Nanobody design against ribosomal silencing factor RsfS

Target, bacterial RsfS: MRPKNLSKHIIKILSEKKAEDILLIDVRRVLSPYISYFVIATATSETHSRALIDEIKQKLKKKGIKTSHIEGYLYGHWILMDYIDVVVHIFLPEERKYYGLEDLWGDMPTYRFS

Starting nanobody (VHH), numbered sequentially along the chain: DVQLVESGGGLVQPGGSLRLSCAASGFTFSDYIMGWFRQAPGKEREFIGAISSSGSSAYYAVSEKGRFTISRDNSKNTLYLQMNSLRPEDTAVYYCAALITLYPPERPDDYGYWGQGTLVTVSS

All structures and binding outcomes here are computed predictions, with no experimental measurements behind them.

Variant 1. The nanobody takes A50W in CDR2 and L102I in CDR3. The template, meaning the best design so far, is the starting sequence, which has no reliable placement on RsfS and so no assignable contacts. In this variant, predicted binding is weaker than in the template, and both mutations are dropped. The variant cannot be placed reliably either, so no contacts explain the loss.

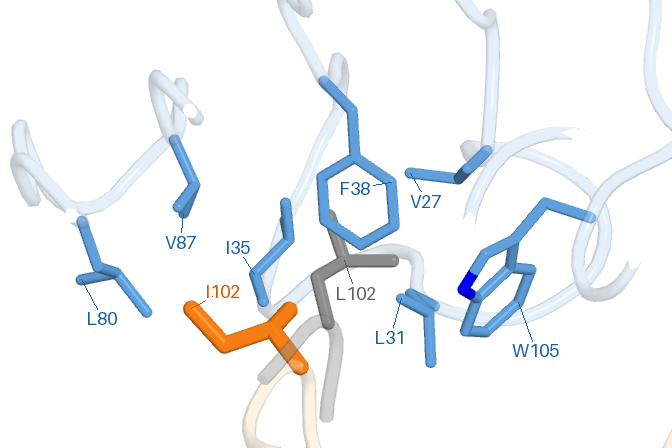
L102I near target L31, I35, F38 and W105, with the old side chain in gray, the new one in orange and target residues in blue. These views use one predicted model apiece and draw its polar contacts as dashes; the text counts only contacts that most of the models share.

Variant 2. I33W in CDR1, A50W in CDR2 and P104Y in CDR3 put aromatic rings at three positions with no known contacts. The variant shows poorer predicted binding and is set aside. Its position on the target is uncertain, so excess bulk is only a possible reason.

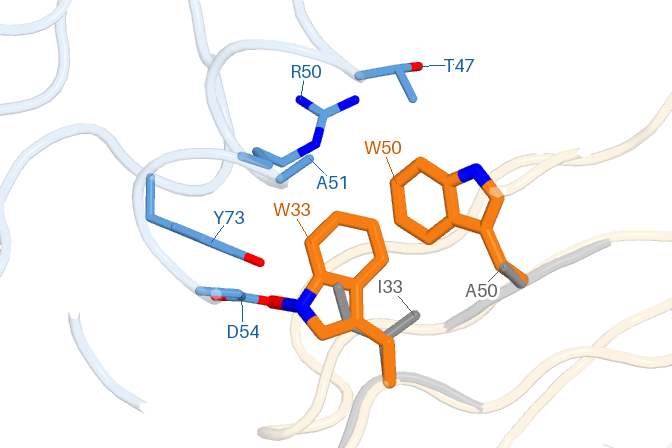
I33W and A50W near target T47, R50, D54 and Y73, with the old binder laid onto the new pose.

Variant 3. I33A shortens a CDR1 side chain, while S54K and S56G replace two CDR2 serines; none of the old residues has a defined partner. The variant is modelled as a worse binder than the template, which stays. No dependable binding geometry emerges to show why.

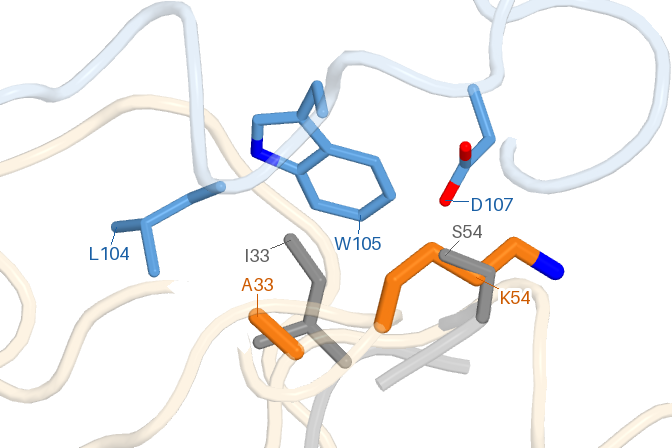
I33A and S54K with target L104, W105 and D107.

Variant 4. T101V and E106N remove a hydroxyl and a negative charge from CDR3, whose contacts are undefined. The predicted interface is worse than the template's, and neither mutation is kept. The modelled complex is too uncertain to suggest a cause.

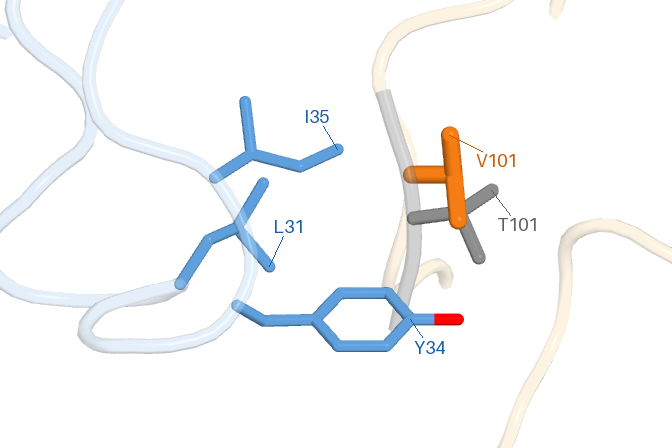
T101V with target L31, Y34 and I35.

Variant 5. T101L and P104Q add a hydrophobic side chain and remove a proline in CDR3, again at positions without known partners. When they are introduced, predicted binding stays about the same, and the template is retained. The nanobody still has no clear placement.

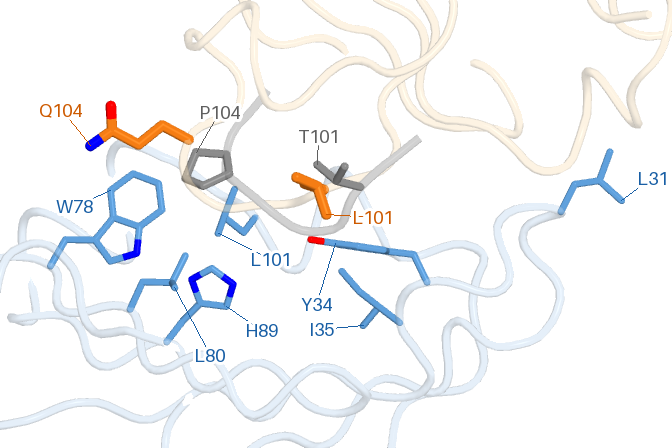
P104Q and T101L with target L31, I35, W78 and L80.

Variant 6. S57P and Y59I in CDR2 accompany P104G in CDR3, all replacing residues with no established contacts. In this variant, binding is expected to be about as strong as in the template, which remains in place. Contacts can now be described: binder P57 rests on target D103, binder I59 grazes target Y99 and L104, and binder G104 just reaches target W78. These mostly light contacts may be too small to help.

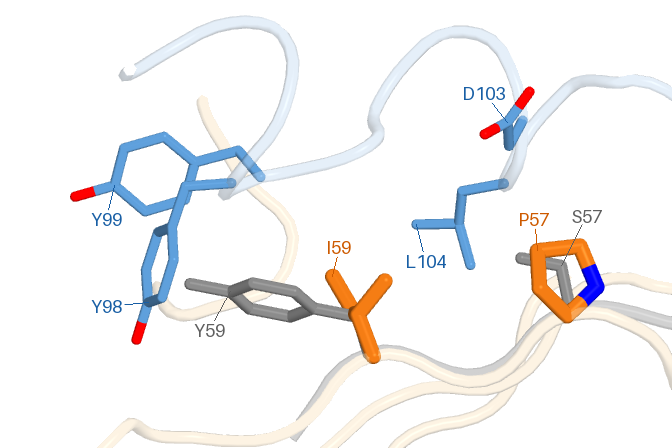
S57P and Y59I with target Y98, Y99, D103 and L104.

Variant 7. L102P and P104K add a proline at one CDR3 position and exchange another for lysine. Neither old residue has defined contacts. The variant shows better predicted binding and becomes the template. Binder P102 sits against target L31, I35, F38 and W105, and its backbone hydrogen-bonds to target H89. Binder K104 lies along target W78 and L80. The compact proline ring plausibly suits the hydrophobic cluster while stiffening the loop, and lysine's long carbon chain can cover an aromatic face. Their separate contributions are unknown.

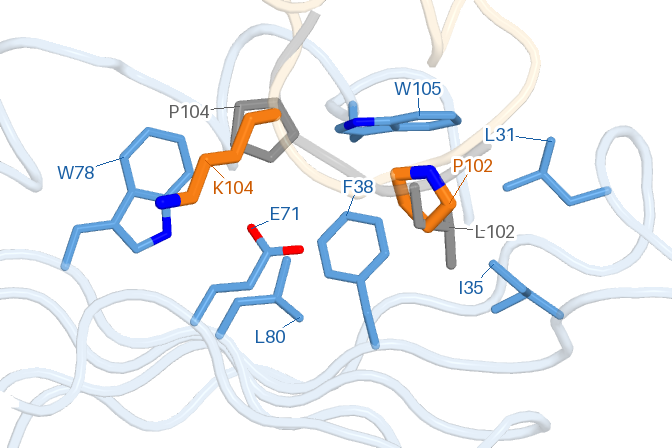
L102P and P104K with target L31, I35, F38, W78, L80 and W105.

Variant 8. I100L and T101L change two CDR3 residues that both brush target L31, with T101 also skimming target W105. The variant is modelled as a better binder than the template, and both mutations carry forward. Binder L100 keeps only the faint contact with target L31, and binder L101 has no consistent partner. The contacts do not explain the gain, which may come from loop shape.

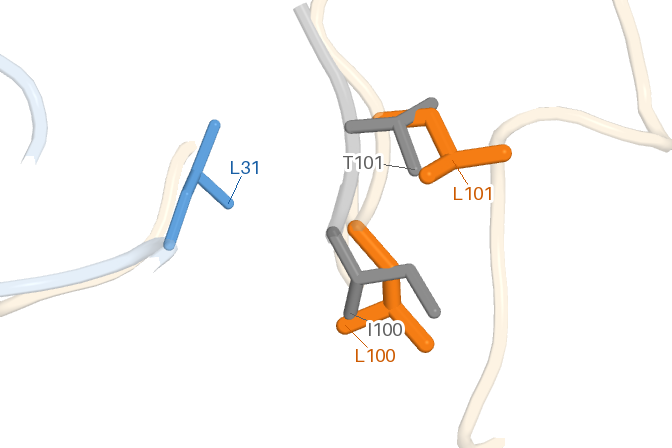
T101L and I100L with target L31.

Variant 9. A50W enlarges a CDR2 alanine that packs against target L104, and K104M removes the charge from the CDR3 residue lying on target W78. The predicted interface is far worse than the template's, and the pair is discarded. The nanobody no longer has a reliable placement. Tryptophan may not fit where a methyl group already meets the target, though losing the lysine could also matter.

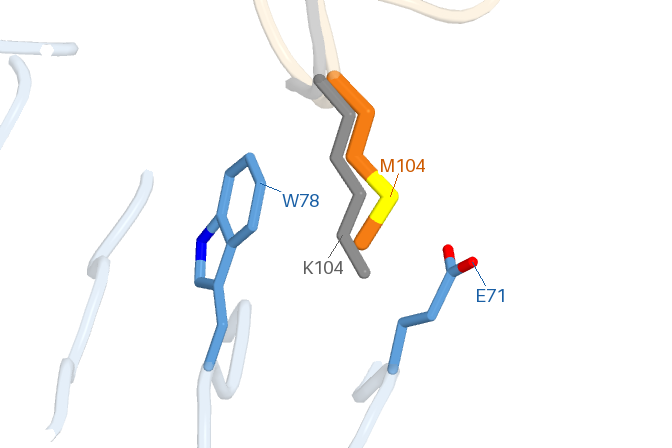
K104M with target E71 and W78.

Variant 10. S53W replaces a CDR2 serine that hydrogen-bonds to target D107 through both backbone and side chain, while K104G removes the CDR3 side chain on target W78. With these mutations, predicted binding is severely impaired, so the template stands. No trustworthy complex remains. Likely causes are a bulky ring in place of a hydrogen-bonding hydroxyl, a looser CDR3 with less packing, or both.

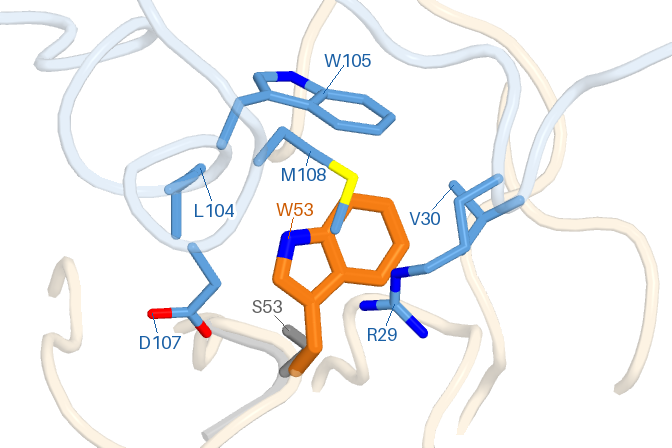
S53W with target R29, V30, D107 and M108.

Variant 11. A58T alters a CDR2 residue with no lasting target contact, and E106F replaces a CDR3 glutamate that leans on target Y99. In this variant, predicted binding is stronger than in the template, and both mutations are adopted. Binder F106 contacts target W78 as well as Y99, while binder T58 still has no regular partner. Binder S57 also gains a hydrogen bond to the backbone of target D103. A phenyl ring probably suits the two aromatic neighbours better than a carboxylate does, but A58T may contribute by adjusting CDR2.

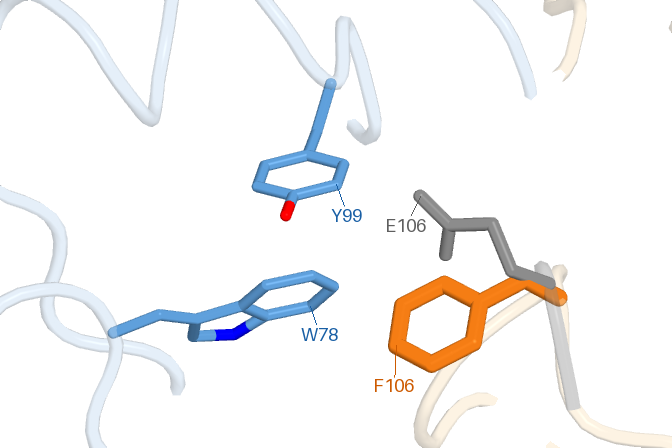
E106F with target W78 and Y99.

Variant 12. D31H in CDR1 comes with D109N and D110S in CDR3. Binder D31 lightly touches target R29, V30 and M108, and the other two aspartates make no steady contact. The variant shows better predicted binding and is the new template. Binder H31 packs against target R29, while binder N109 and S110 remain without stable partners. The gain could reflect firmer packing at position 31 or the removal of three negative charges.

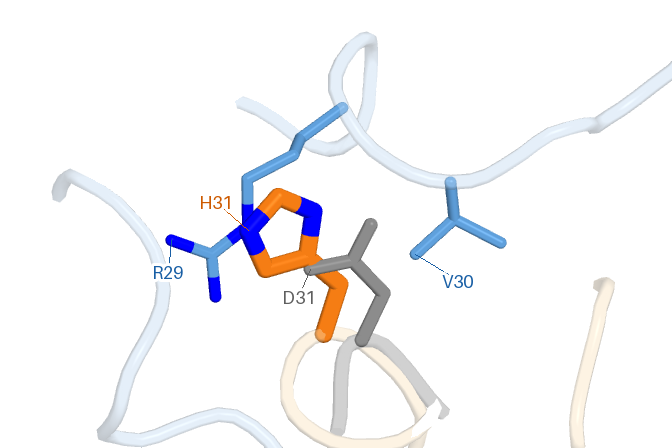
D31H with target R29 and V30.

Variant 13. A50G removes the CDR2 methyl group that meets target L104, and L99D replaces the CDR3 leucine resting on target W105. The variant is predicted to be a far worse binder than the template and is dropped. It cannot be placed with confidence. Both mutations take nonpolar surface away from adjacent hydrophobic target residues, and burying an aspartate there is probably costly.

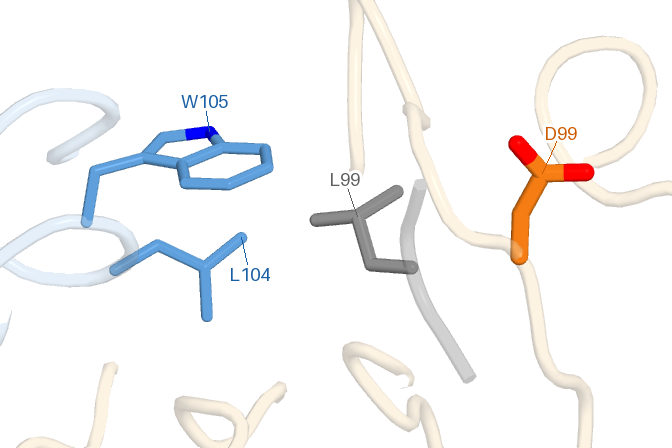
L99D with target L104 and W105.

Variant 14. L100V, P105T and R107K all lie in CDR3. Binder L100 skims target V30, L31 and S32, binder P105 nestles among target W78, L101 and L104, and binder R107 forms a salt bridge with target E71. The computed interface is much worse than the template's, so none is kept. Binder V100 retains the light contacts and K107 the salt bridge, but T105 holds only target L104. Losing the proline's packing and rigidity is the likeliest cause, although that mutation is not tested alone.

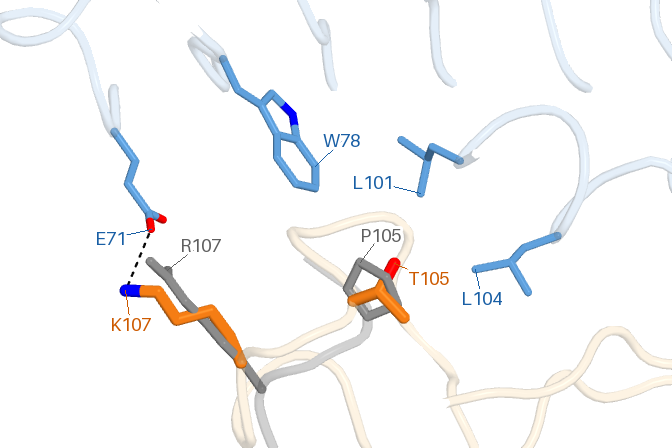
P105T and R107K with target E71, W78, L101 and L104.

Variant 15. Y32L and I33T in CDR1 join L101T in CDR3. Binder Y32 lies on target V30 and hydrogen-bonds to the backbone of target L31, binder I33 covers target L104 and W105, and binder L101 now meets target I35. When the three are introduced, predicted binding falls sharply, and the template is unchanged. Binder L32 keeps the packing but loses the hydrogen bond. Binder T33 stays on target L104 and hydrogen-bonds to its backbone, but leaves target W105. Binder T101 only grazes target L31 and W105. Elsewhere, binder H31 gains target V30, while binder P102 loses its packing on target W105. The new contacts apparently cannot make up for the thinner hydrophobic cover.

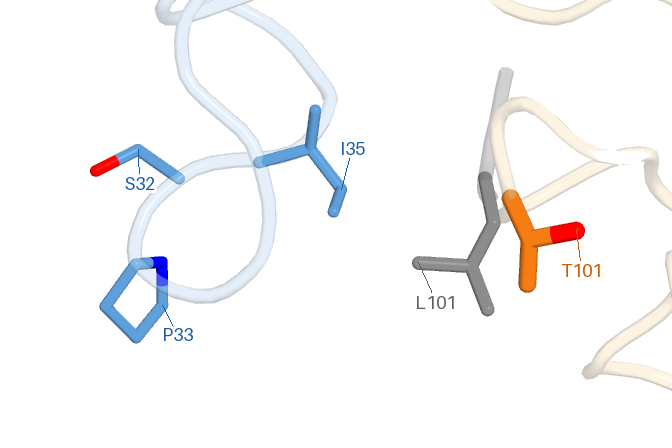
L101T with target S32, P33 and I35.

Variant 16. I33L reshapes the CDR1 side chain on target L104 and W105, and S54K replaces a CDR2 serine whose backbone and side chain hydrogen-bond to target D107. In this variant, modelled binding is far weaker than in the template, which is kept. Binder L33 has the same partners, K54 trades the hydrogen bonds for packing and a salt bridge with target D107, and binder A50 loses contact with target L104. This suggests that a charge pair is a poor substitute for the serine's close fit, that leucine's different branching disturbs nearby packing, or both.

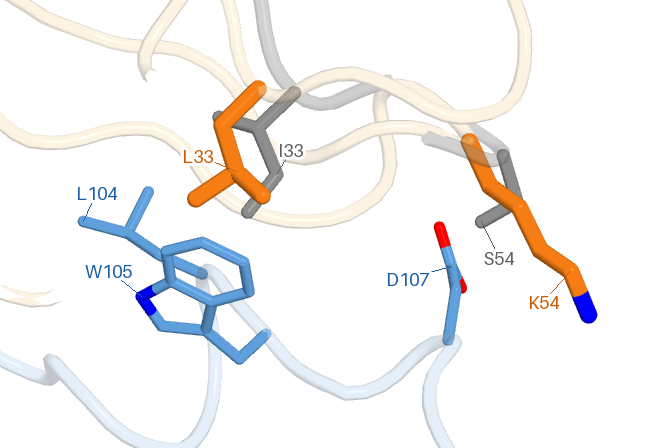
I33L and S54K with target L104, W105 and D107.

Variant 17. L99I, P102W and P105V change three CDR3 residues. Binder L99 rests on target W105, and binder P105 on target W78, L101 and L104. Binder P102 contacts target I35, F38, V87 and W105, with a backbone hydrogen bond to target H89. The variant shows much poorer predicted binding and is not adopted. Its placement becomes unreliable. Removing both prolines may undo the loop's shape, and tryptophan is probably too large for the site P102 fills.

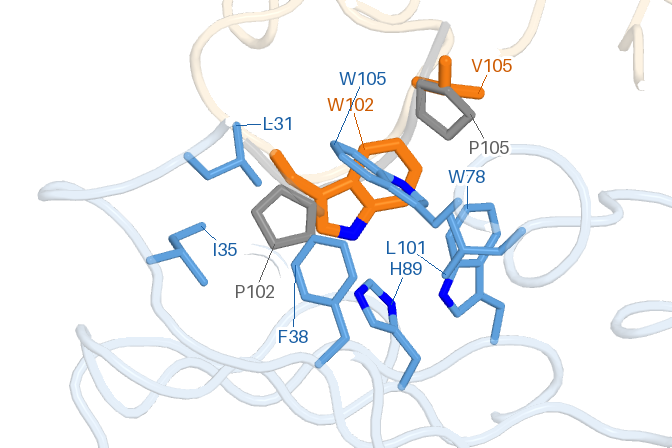
P102W and P105V with target I35, F38, W78, H89, L101 and W105.

The best design overall is variant 12, which carries D31H, A58T, I100L, T101L, L102P, P104K, E106F, D109N and D110S. It is predicted to bind far better than the start, and its interface is modelled with confidence.

Final sequence: DVQLVESGGGLVQPGGSLRLSCAASGFTFSHYIMGWFRQAPGKEREFIGAISSSGSSTYYAVSEKGRFTISRDNSKNTLYLQMNSLRPEDTAVYYCAALLLPYKPFRPNSYGYWGQGTLVTVSS

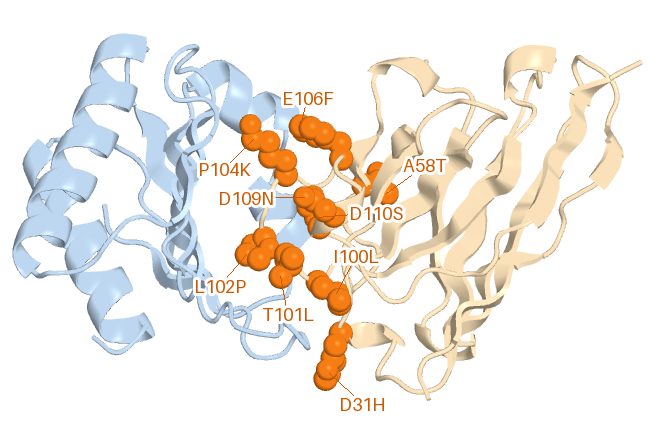
The whole final complex, with the target in pale blue, the binder in pale orange and side chains that differ from the start as orange spheres.

Against RsfS, the predictions favor a CDR3 that lays compact rings and nonpolar side chains across a hydrophobic surface. Binder P102 fits against target I35, F38, V87 and W105, and binder P105 against target W78, L101 and L104. Around them, binder L99 covers target W105, binder L101 meets target I35, binder Y103 spans target I35, L80, D82 and V87, and binder F106 lies on target W78. Long basic side chains suit binder positions 104 and 107, where both form salt bridges with target E71.

In the other loops, the predictions favor a close fit: binder I33 and the small A50 on target L104, serines at 53 and 54 to hydrogen-bond with target D107, and rings at 31, 32 and 59 against target R29, V30 and Y99, respectively. They disfavor bulky residues at binder positions 50, 53 and 54, a charge at 99, and replacement of I33, P102, K104 or P105. Because every variant combines mutations, these preferences for single positions remain inferences.